Q: What chemical problem does this site on the energy transducer TonB from Mucilaginibacter pose?

A: A binder has to satisfy two kinds of surface at once. One is a helix where lysines and an arginine surround nonpolar side chains, and the other is a strand with backbone groups available for hydrogen bonding. Every structure and binding effect described here is computed, not measured.

Q: The target sequence is: MMKRLILSTLFILSFSGIKAQSTSPVVSQSDSIYLQTDKAPEFVGGQKKLNRYLVKTLRYPAYAVEHNIQGTVVLQTIVEKDGSFTQLRIKTSASTDLNAEALRVIAQSPKWVPAQKDGKIVRAYHEIPVVFTLAN

The starting minibinder, of 71 residues, is: MKKKKRDTSVYFKDEEGNEFNYYREYDKETGIRYLIQITKDKNGNEKELKFPITDEESAEKALKEFGLSDD

A model of the two together, with the target as the first chain:
């Protein structure tokens, strides 16, 4: 009679699922997103190549030119370990048309050099300002 | 009613405090399009480079003169 109760209790305790319930710990470490890093994400070739890309690609929306709408759009994104963007969004809005153009240009950019922390490639937040100014 | 002739595509300030502005301009009277770089050094001295753009070759020449060549 006692043997069956002991086997059931031991089986549950030894199985305590502690190892089976630790289903997520590895993922949480690899999913960390850093706000501050040793090397920030950057466009391949650095600031000069980013400037070249923007000069070639950024277009002032016609409606905004016609209505003298100006401003700075600040985008925020996660730069992934492969240099791709996720959660690309408007952090600081200027106008609907200016926001859309900033998103278009940055979303179409080639993959970036990812951030590094402690000599390791990491996921990181990055902010990208896009300035829209009209002049005579 | 006058419209502004230039629209910005890029603003950048380097480590030395030099400012760089890049503009497009369309001259309605001539039909000519331009790429323009305006630099302002830390002392406030300004320089303007302005290039007519008719094709990819002329655009690349302007970019090279701006210090933005692919090399």
């Amino acid at each position: 009679m006692m043997k069956r109760l002991i086997l059931s209790t031991l089986f549950i305790l030894s199985f305590s699922g502690i190892k089976a319930q630790s289903t997520s710990p590895v993922v949480s470490q690899s999913d960390s997103i850093y706000l501050q890093t040793d090397k920030a994400p950057e466009f391949v070739g650095g600031q000069k190549k980013l400037n070249r890309y923007l000069v070639k690609t950024l277009r002032y929306p016609a409606y905004a030119v016609e209505h003298n709408i100006q401003g700075t759009v600040v985008l925020q994104t996660i730069v992934e370990k492969d240099g791709s963007f996720t959660q690309l969004r408007i952090k600081t809005s200027a106008s609907t048309d200016l926001n859309a153009e900033a998103l278009r240009v940055i979303a179409q950019s080639p993959k970036w050099v990812p951030a590094q922390k402690d000599g390791k490639i990491v996921r990181a937040y990055h902010e990208i300002p896009v300035v829209f100014t009209l002049a005579n | 009613m006058k419209k502004k002739k230039r629209d910005t595509s890029v603003y950048f300030k380097d480590e030395e405090g030099n400012e760089f502005n890049y503009y497009r301009e369309y001259d309605k009277e001539t039909g000519i399009r331009y790429l323009i770089q305006i630099t302002k050094d830390k002392n406030g001295n300004e320089k303007e480079l302005k290039f007519p753009i008719t094709d990819e070759e002329s655009a690349e020449k302007a970019l090279k003169e701006f210090g933005l060549s692919d090399d």

Briefly, what do Asp7→Pro and Ser69→Pro in the binder do to binding?

A: They are predicted to impair it. In the binder's first strand, Pro7 keeps the aspartate's contact with target Tyr60 and adds Val65. Loop residue 69, formerly just grazing the target, gains a backbone hydrogen bond to its Lys49. However, binder Thr8, Phe12 and Leu68 lose contact with target Phe132, Gln47 and Asn51, respectively. Proline's rigid backbone may disturb the fit, though neither substitution can be singled out.

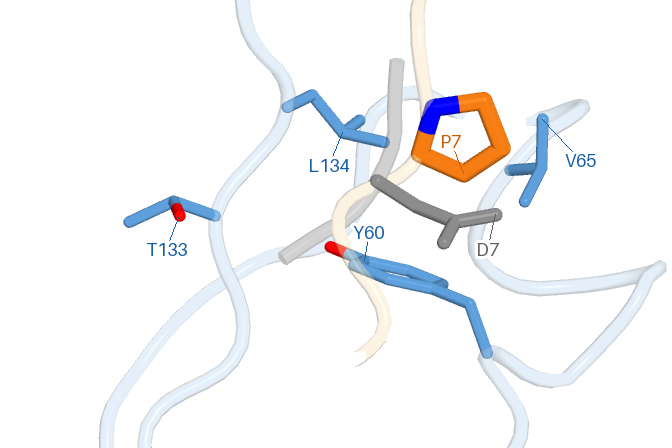
Asp7→Pro near target Tyr60 and Val65, with the old side chain gray, the new one orange and target residues blue. The close-ups each come from a single predicted structure, whose polar contacts are dashed; the description keeps to bonds found in a majority of the models.

Q: Should I expect Lys4→Ile with Arg6→Tyr to leave binding intact, or change it?

A: Expect a large change for the worse. Loop residue Lys4 lies against target Asn68, Leu134 and Ala135, whereas isoleucine finds no lasting partner. In the first strand, Tyr6 meets target Val65 in place of Arg6's backbone hydrogen bond with Ala135. The binder shifts, and its Thr8 loses the backbone bond to target Thr133, suggesting that the strand pairing comes undone.

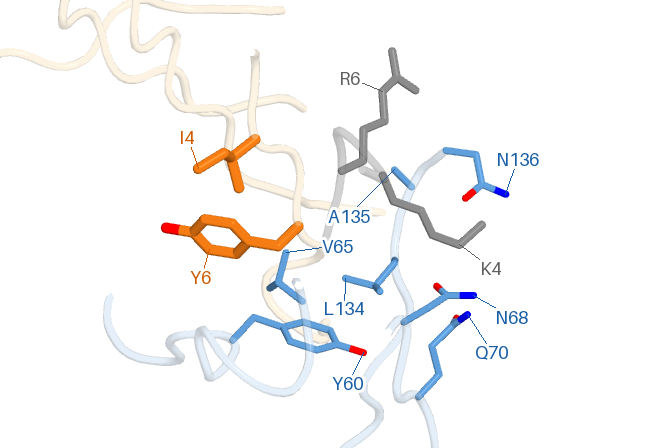
Lys4→Ile and Arg6→Tyr, with target Val65, Asn68, Leu134 and Ala135.

Q: Does Arg24→Asn favour or disfavour binding?

A: It strongly disfavours predicted binding. From the third strand, Arg24 hydrogen-bonds to the backbone of target Val55 and Leu58. With asparagine, the binder cannot be placed reliably. The shorter side chain probably cannot reach those backbone groups.

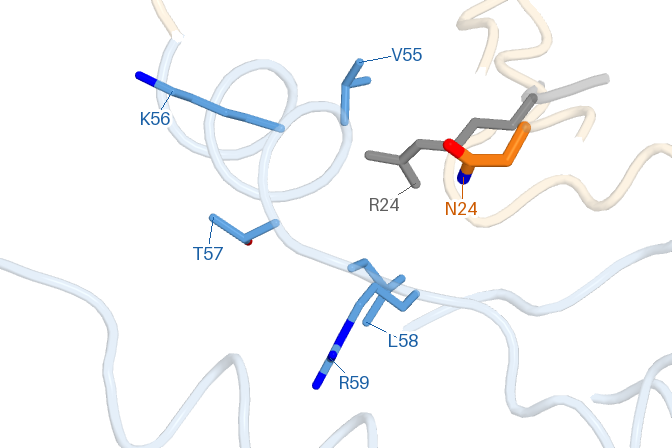
Arg24→Asn, with target residues Val55 through Arg59.

Q: In short, Thr8→Tyr and binding?

A: The prediction is much worse. Thr8 sits against target Phe132 and Thr133 and shares a backbone hydrogen bond with the latter. Tyrosine instead contacts target Arg59 and Tyr60. The ring may be too bulky for the place where the strands pair.

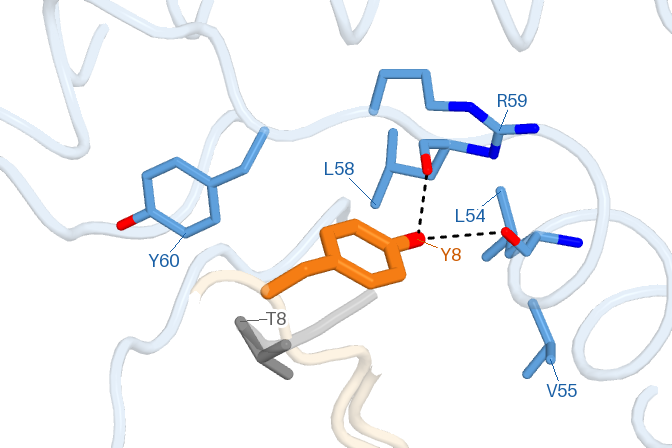
Thr8→Tyr near target Arg59 and Tyr60, with the old binder laid onto the new pose.

Q: Would Leu68→Ile leave binding intact?

A: No, modelled binding falls sharply. This loop leucine touches target Asn51 and Arg52. Isoleucine keeps the contact and backbone hydrogen bond with Arg52 but trades Asn51 for Lys48. Elsewhere, binder Thr8 loses target Phe132, while binder Leu35 gains target Val55 and binder Glu60 gains a salt bridge to target Lys56. These mixed changes do not readily explain so large a drop.

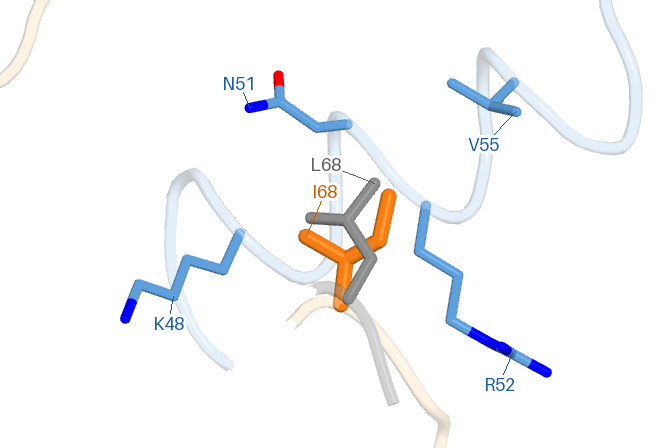
Leu68→Ile, with target Lys48, Asn51, Arg52 and Val55.

Q: Comment on whether Phe12→Gln with Leu63→Ile favours binding.

A: The pair is predicted to disfavour it heavily. Phe12, in the second strand, rests against target Gln47, and Leu63, in the binder's helix, against target Val55 and Lys56. No dependable bound arrangement emerges afterwards. Either losing the ring or changing the branching could be responsible.

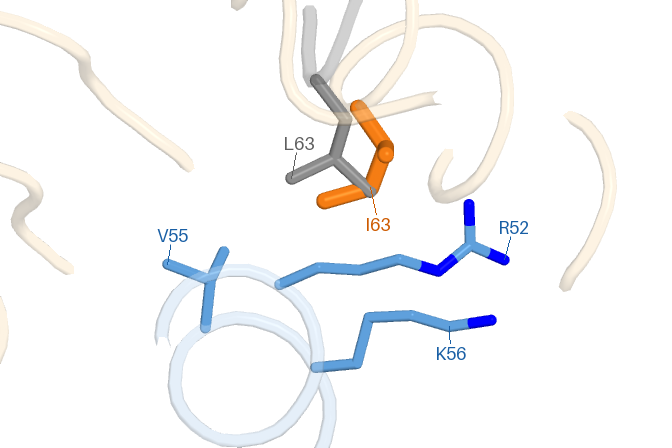
Leu63→Ile, with target Arg52, Val55 and Lys56.

Q: What does Leu63→Met alone do to binding?

A: It impairs predicted binding. Methionine retains target Val55 and Lys56 and also reaches Arg52, while binder Thr8 loses target Phe132. Leucine's more compact, less flexible shape may suit this spot better despite its shorter reach.

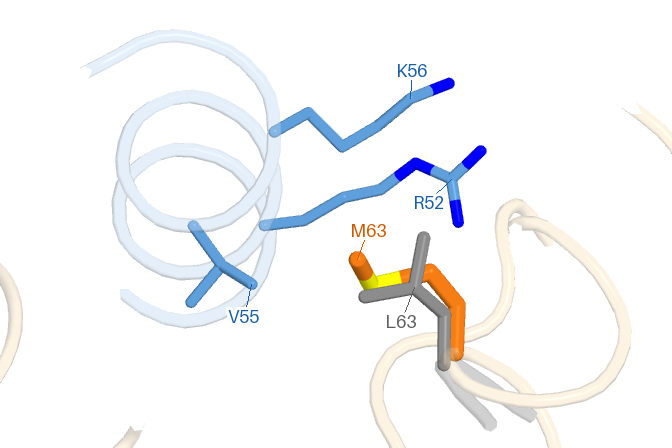
Leu63→Met, with target Arg52, Val55 and Lys56.

Q: Should I expect Leu35→Trp with Glu60→Trp to change binding?

A: Yes, expect it to become far worse. Leu35, in the fourth strand, only brushes target Val55, while Glu60 on the helix forms a salt bridge with target Arg52. The new design has no trustworthy placement. Lost charge pairing and crowding by the large rings are both plausible causes.

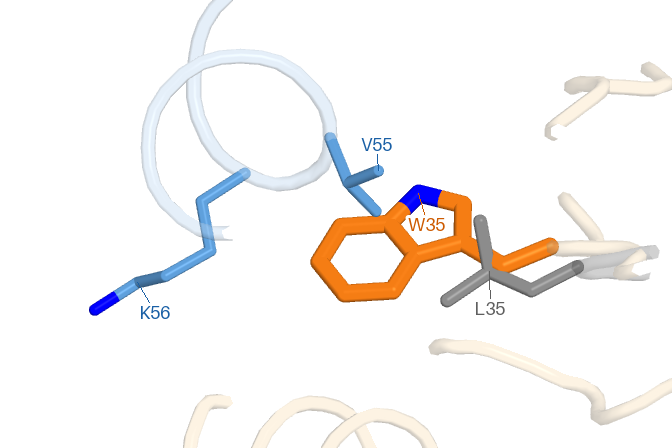
Leu35→Trp, with target Val55 and Lys56.

Q: Is Phe12→Leu favourable or unfavourable?

A: It is very unfavourable in the prediction. Phenylalanine contacts target Gln47, and with leucine the binder's position becomes uncertain. Being nonpolar is apparently insufficient here. The broad, flat ring may support the interface, the binder's own fold, or both.

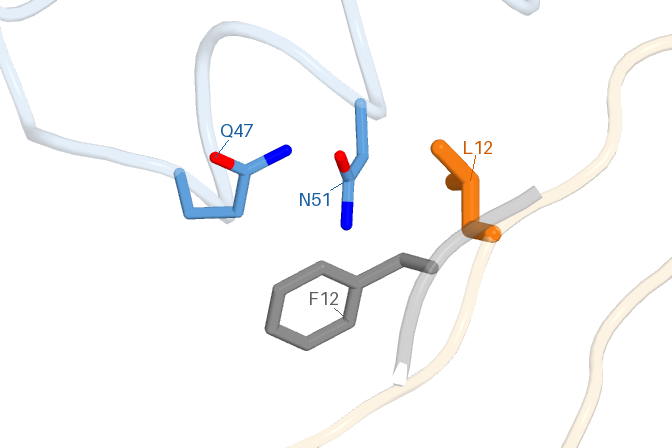
Phe12→Leu, with target Gln47 and Asn51.

Q: Briefly, Val10→His with Gly67→Tyr?

A: They greatly impair computed binding. Val10, in the second strand, nestles against target Asn51, Leu54 and Val55, while loop residue Gly67 skims target Lys48. The altered complex is too uncertain to interpret. A larger, polar histidine seems poorly suited to that mostly nonpolar patch, but replacing the flexible glycine may also contribute.

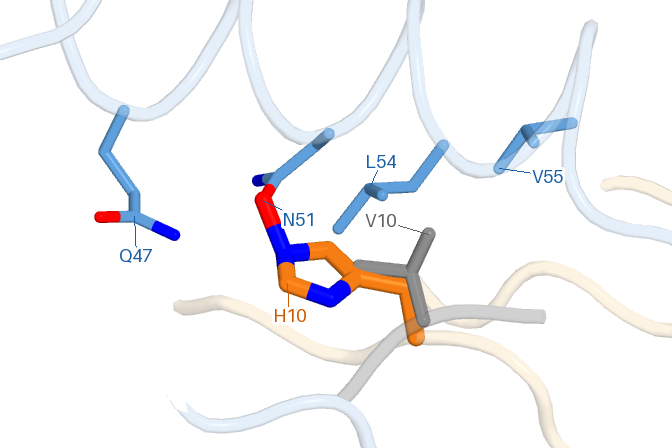
Val10→His, with target Gln47, Asn51, Leu54 and Val55.

Q: Does binding stay intact with Asp7→Val and Leu68→Gln?

A: It is predicted to worsen severely. Asp7 originally contacts target Tyr60, and Leu68 lies along target Asn51 and Arg52. No reliable binding geometry remains. Glutamine may cover the carbon-rich stem of the target's arginine less well than leucine, although its effect cannot be separated from the valine's.

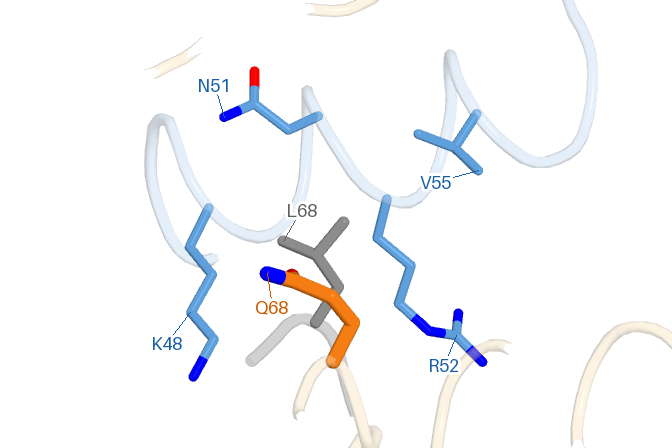
Leu68→Gln, with target Lys48, Asn51, Arg52 and Val55.

Q: Do Glu56→Asp and Glu60→Arg favour or disfavour binding?

A: They strongly disfavour it in the model. These glutamates on the binder's helix form salt bridges with target Lys56 and Arg52, respectively, and without them the binder has no well-defined position. Aspartate shortens one acid's reach, and arginine puts positive charge opposite positive charge, so a poorer electrostatic match is likely.

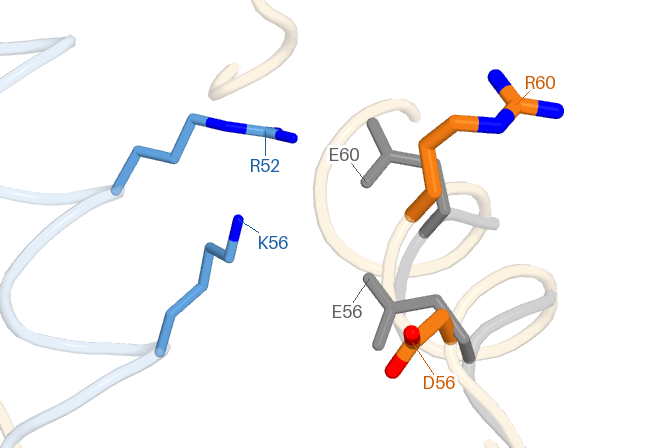
Glu56→Asp and Glu60→Arg, with target Arg52 and Lys56.

Q: What about Arg6→Tyr with Thr8→Phe?

A: Predicted binding is much poorer. Tyr6 still touches target Ala135 but lacks Arg6's backbone hydrogen bond to it. Phe8 meets target Tyr60, giving up Phe132 and the backbone bond with Thr133. As with tyrosine at position 8, an aromatic ring accompanies a loss of strand pairing.

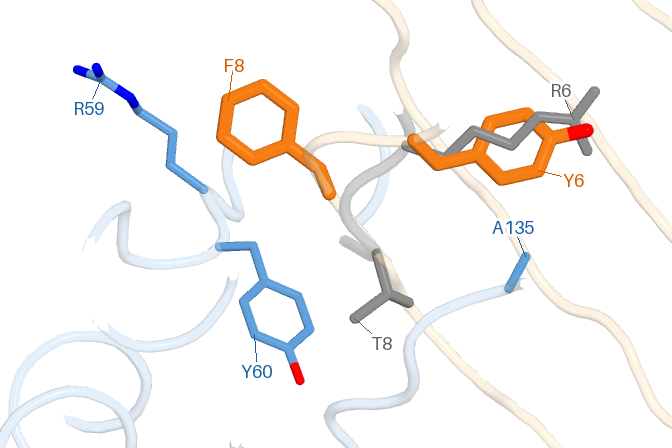
Arg6→Tyr and Thr8→Phe near target Arg59, Tyr60 and Ala135, with the old binder laid onto the new pose.

Q: Should I expect Lys4→Met with Thr8→Ser to leave binding intact, or change it?

A: Expect a large change for the better. This replaces the starting sequence as the best design so far, and both substitutions carry forward. Met4 only grazes target Ala135 and Asn136, where lysine lay against Asn68, Leu134 and Ala135. Ser8 keeps the contact and backbone bond with target Thr133, while contact with target Phe132 passes to binder Ser9. Removing threonine's methyl group may let the strands settle together, but the gain belongs to the pair.

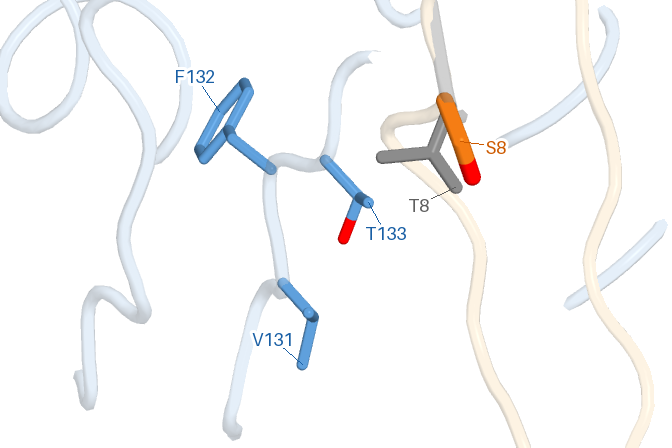
Thr8→Ser, with target Val131, Phe132 and Thr133.

Q: On that background, comment on whether Gly67→Arg favours binding.

A: It disfavours predicted binding, so glycine stays. Either residue makes only glancing contact with target Lys48, so the contacts offer little explanation. Added positive charge near a basic helix, or reduced loop flexibility, could be the cost.

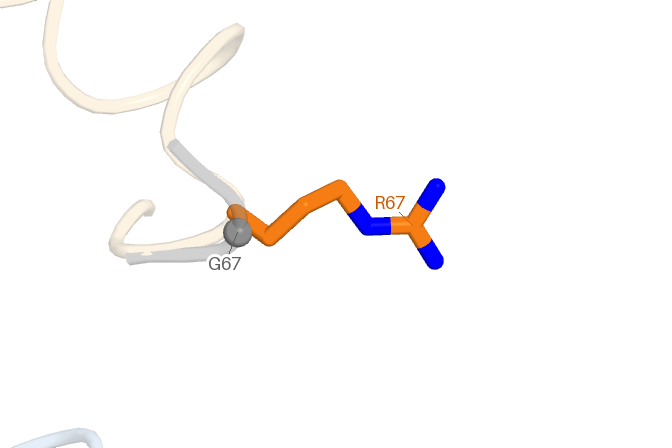
Gly67→Arg, with no target residue close enough to be drawn.

Q: Briefly, Ser9→Gly and binding?

A: It improves predicted binding over the best design so far and is kept. Ser9, in the loop between the first two strands, contacts target Leu58 and Phe132. Glycine only brushes those residues, along with Val130 and Val131. Binder Tyr23 now lies against target Thr133, while binder Ser8 retains just its backbone bond there. Glycine may ease the bend and let neighbouring residues fit better.

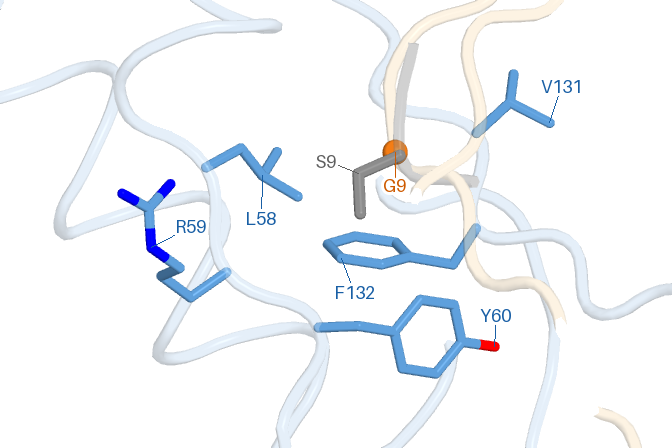
Ser9→Gly, with target Leu58, Val131 and Phe132.

Q: Which design is best overall?

A: The one combining Lys4→Met, Thr8→Ser and Ser9→Gly. It is predicted to bind far better than the start, with a confidently modelled interface in which Met4 rests against target Leu134 and Ala135.

Its sequence is: MKKMKRDSGVYFKDEEGNEFNYYREYDKETGIRYLIQITKDKNGNEKELKFPITDEESAEKALKEFGLSDD

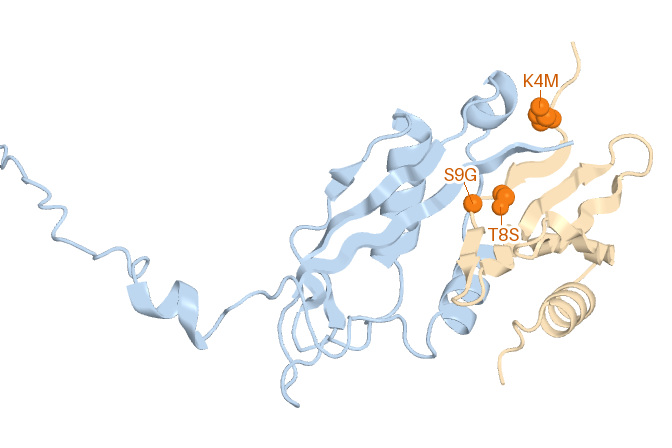
The whole final complex, with the target pale blue, the binder pale orange and side chains that differ from the start as orange spheres.

Q: What does this target want from a binder?

A: Along the target's strand, the predictions favour backbone pairing, from binder Lys5 and Arg6 to target Ala135 and from binder position 8 to target Thr133. They favour a small serine at 8, in combination with methionine at 4, and glycine at 9.

Against the target's helix, they favour compact nonpolar Val10 and Leu63 around target Val55, aromatic Phe12 beside target Gln47, and Leu68 along target Arg52. The binder's long Arg24 reaches the target backbone, while its acidic Glu56, Glu60 and Asp70 pair with the target's basic Lys56, Arg52 and Lys49. Support for Val10 and the glutamates comes from paired substitutions, and for Asp70 from contacts alone.

The predictions argue against aromatic rings at binder position 8, shortening Arg24, and disrupting the acidic face. They also discourage seemingly mild nonpolar swaps at 12, 63 and 68, where side-chain shape appears to matter.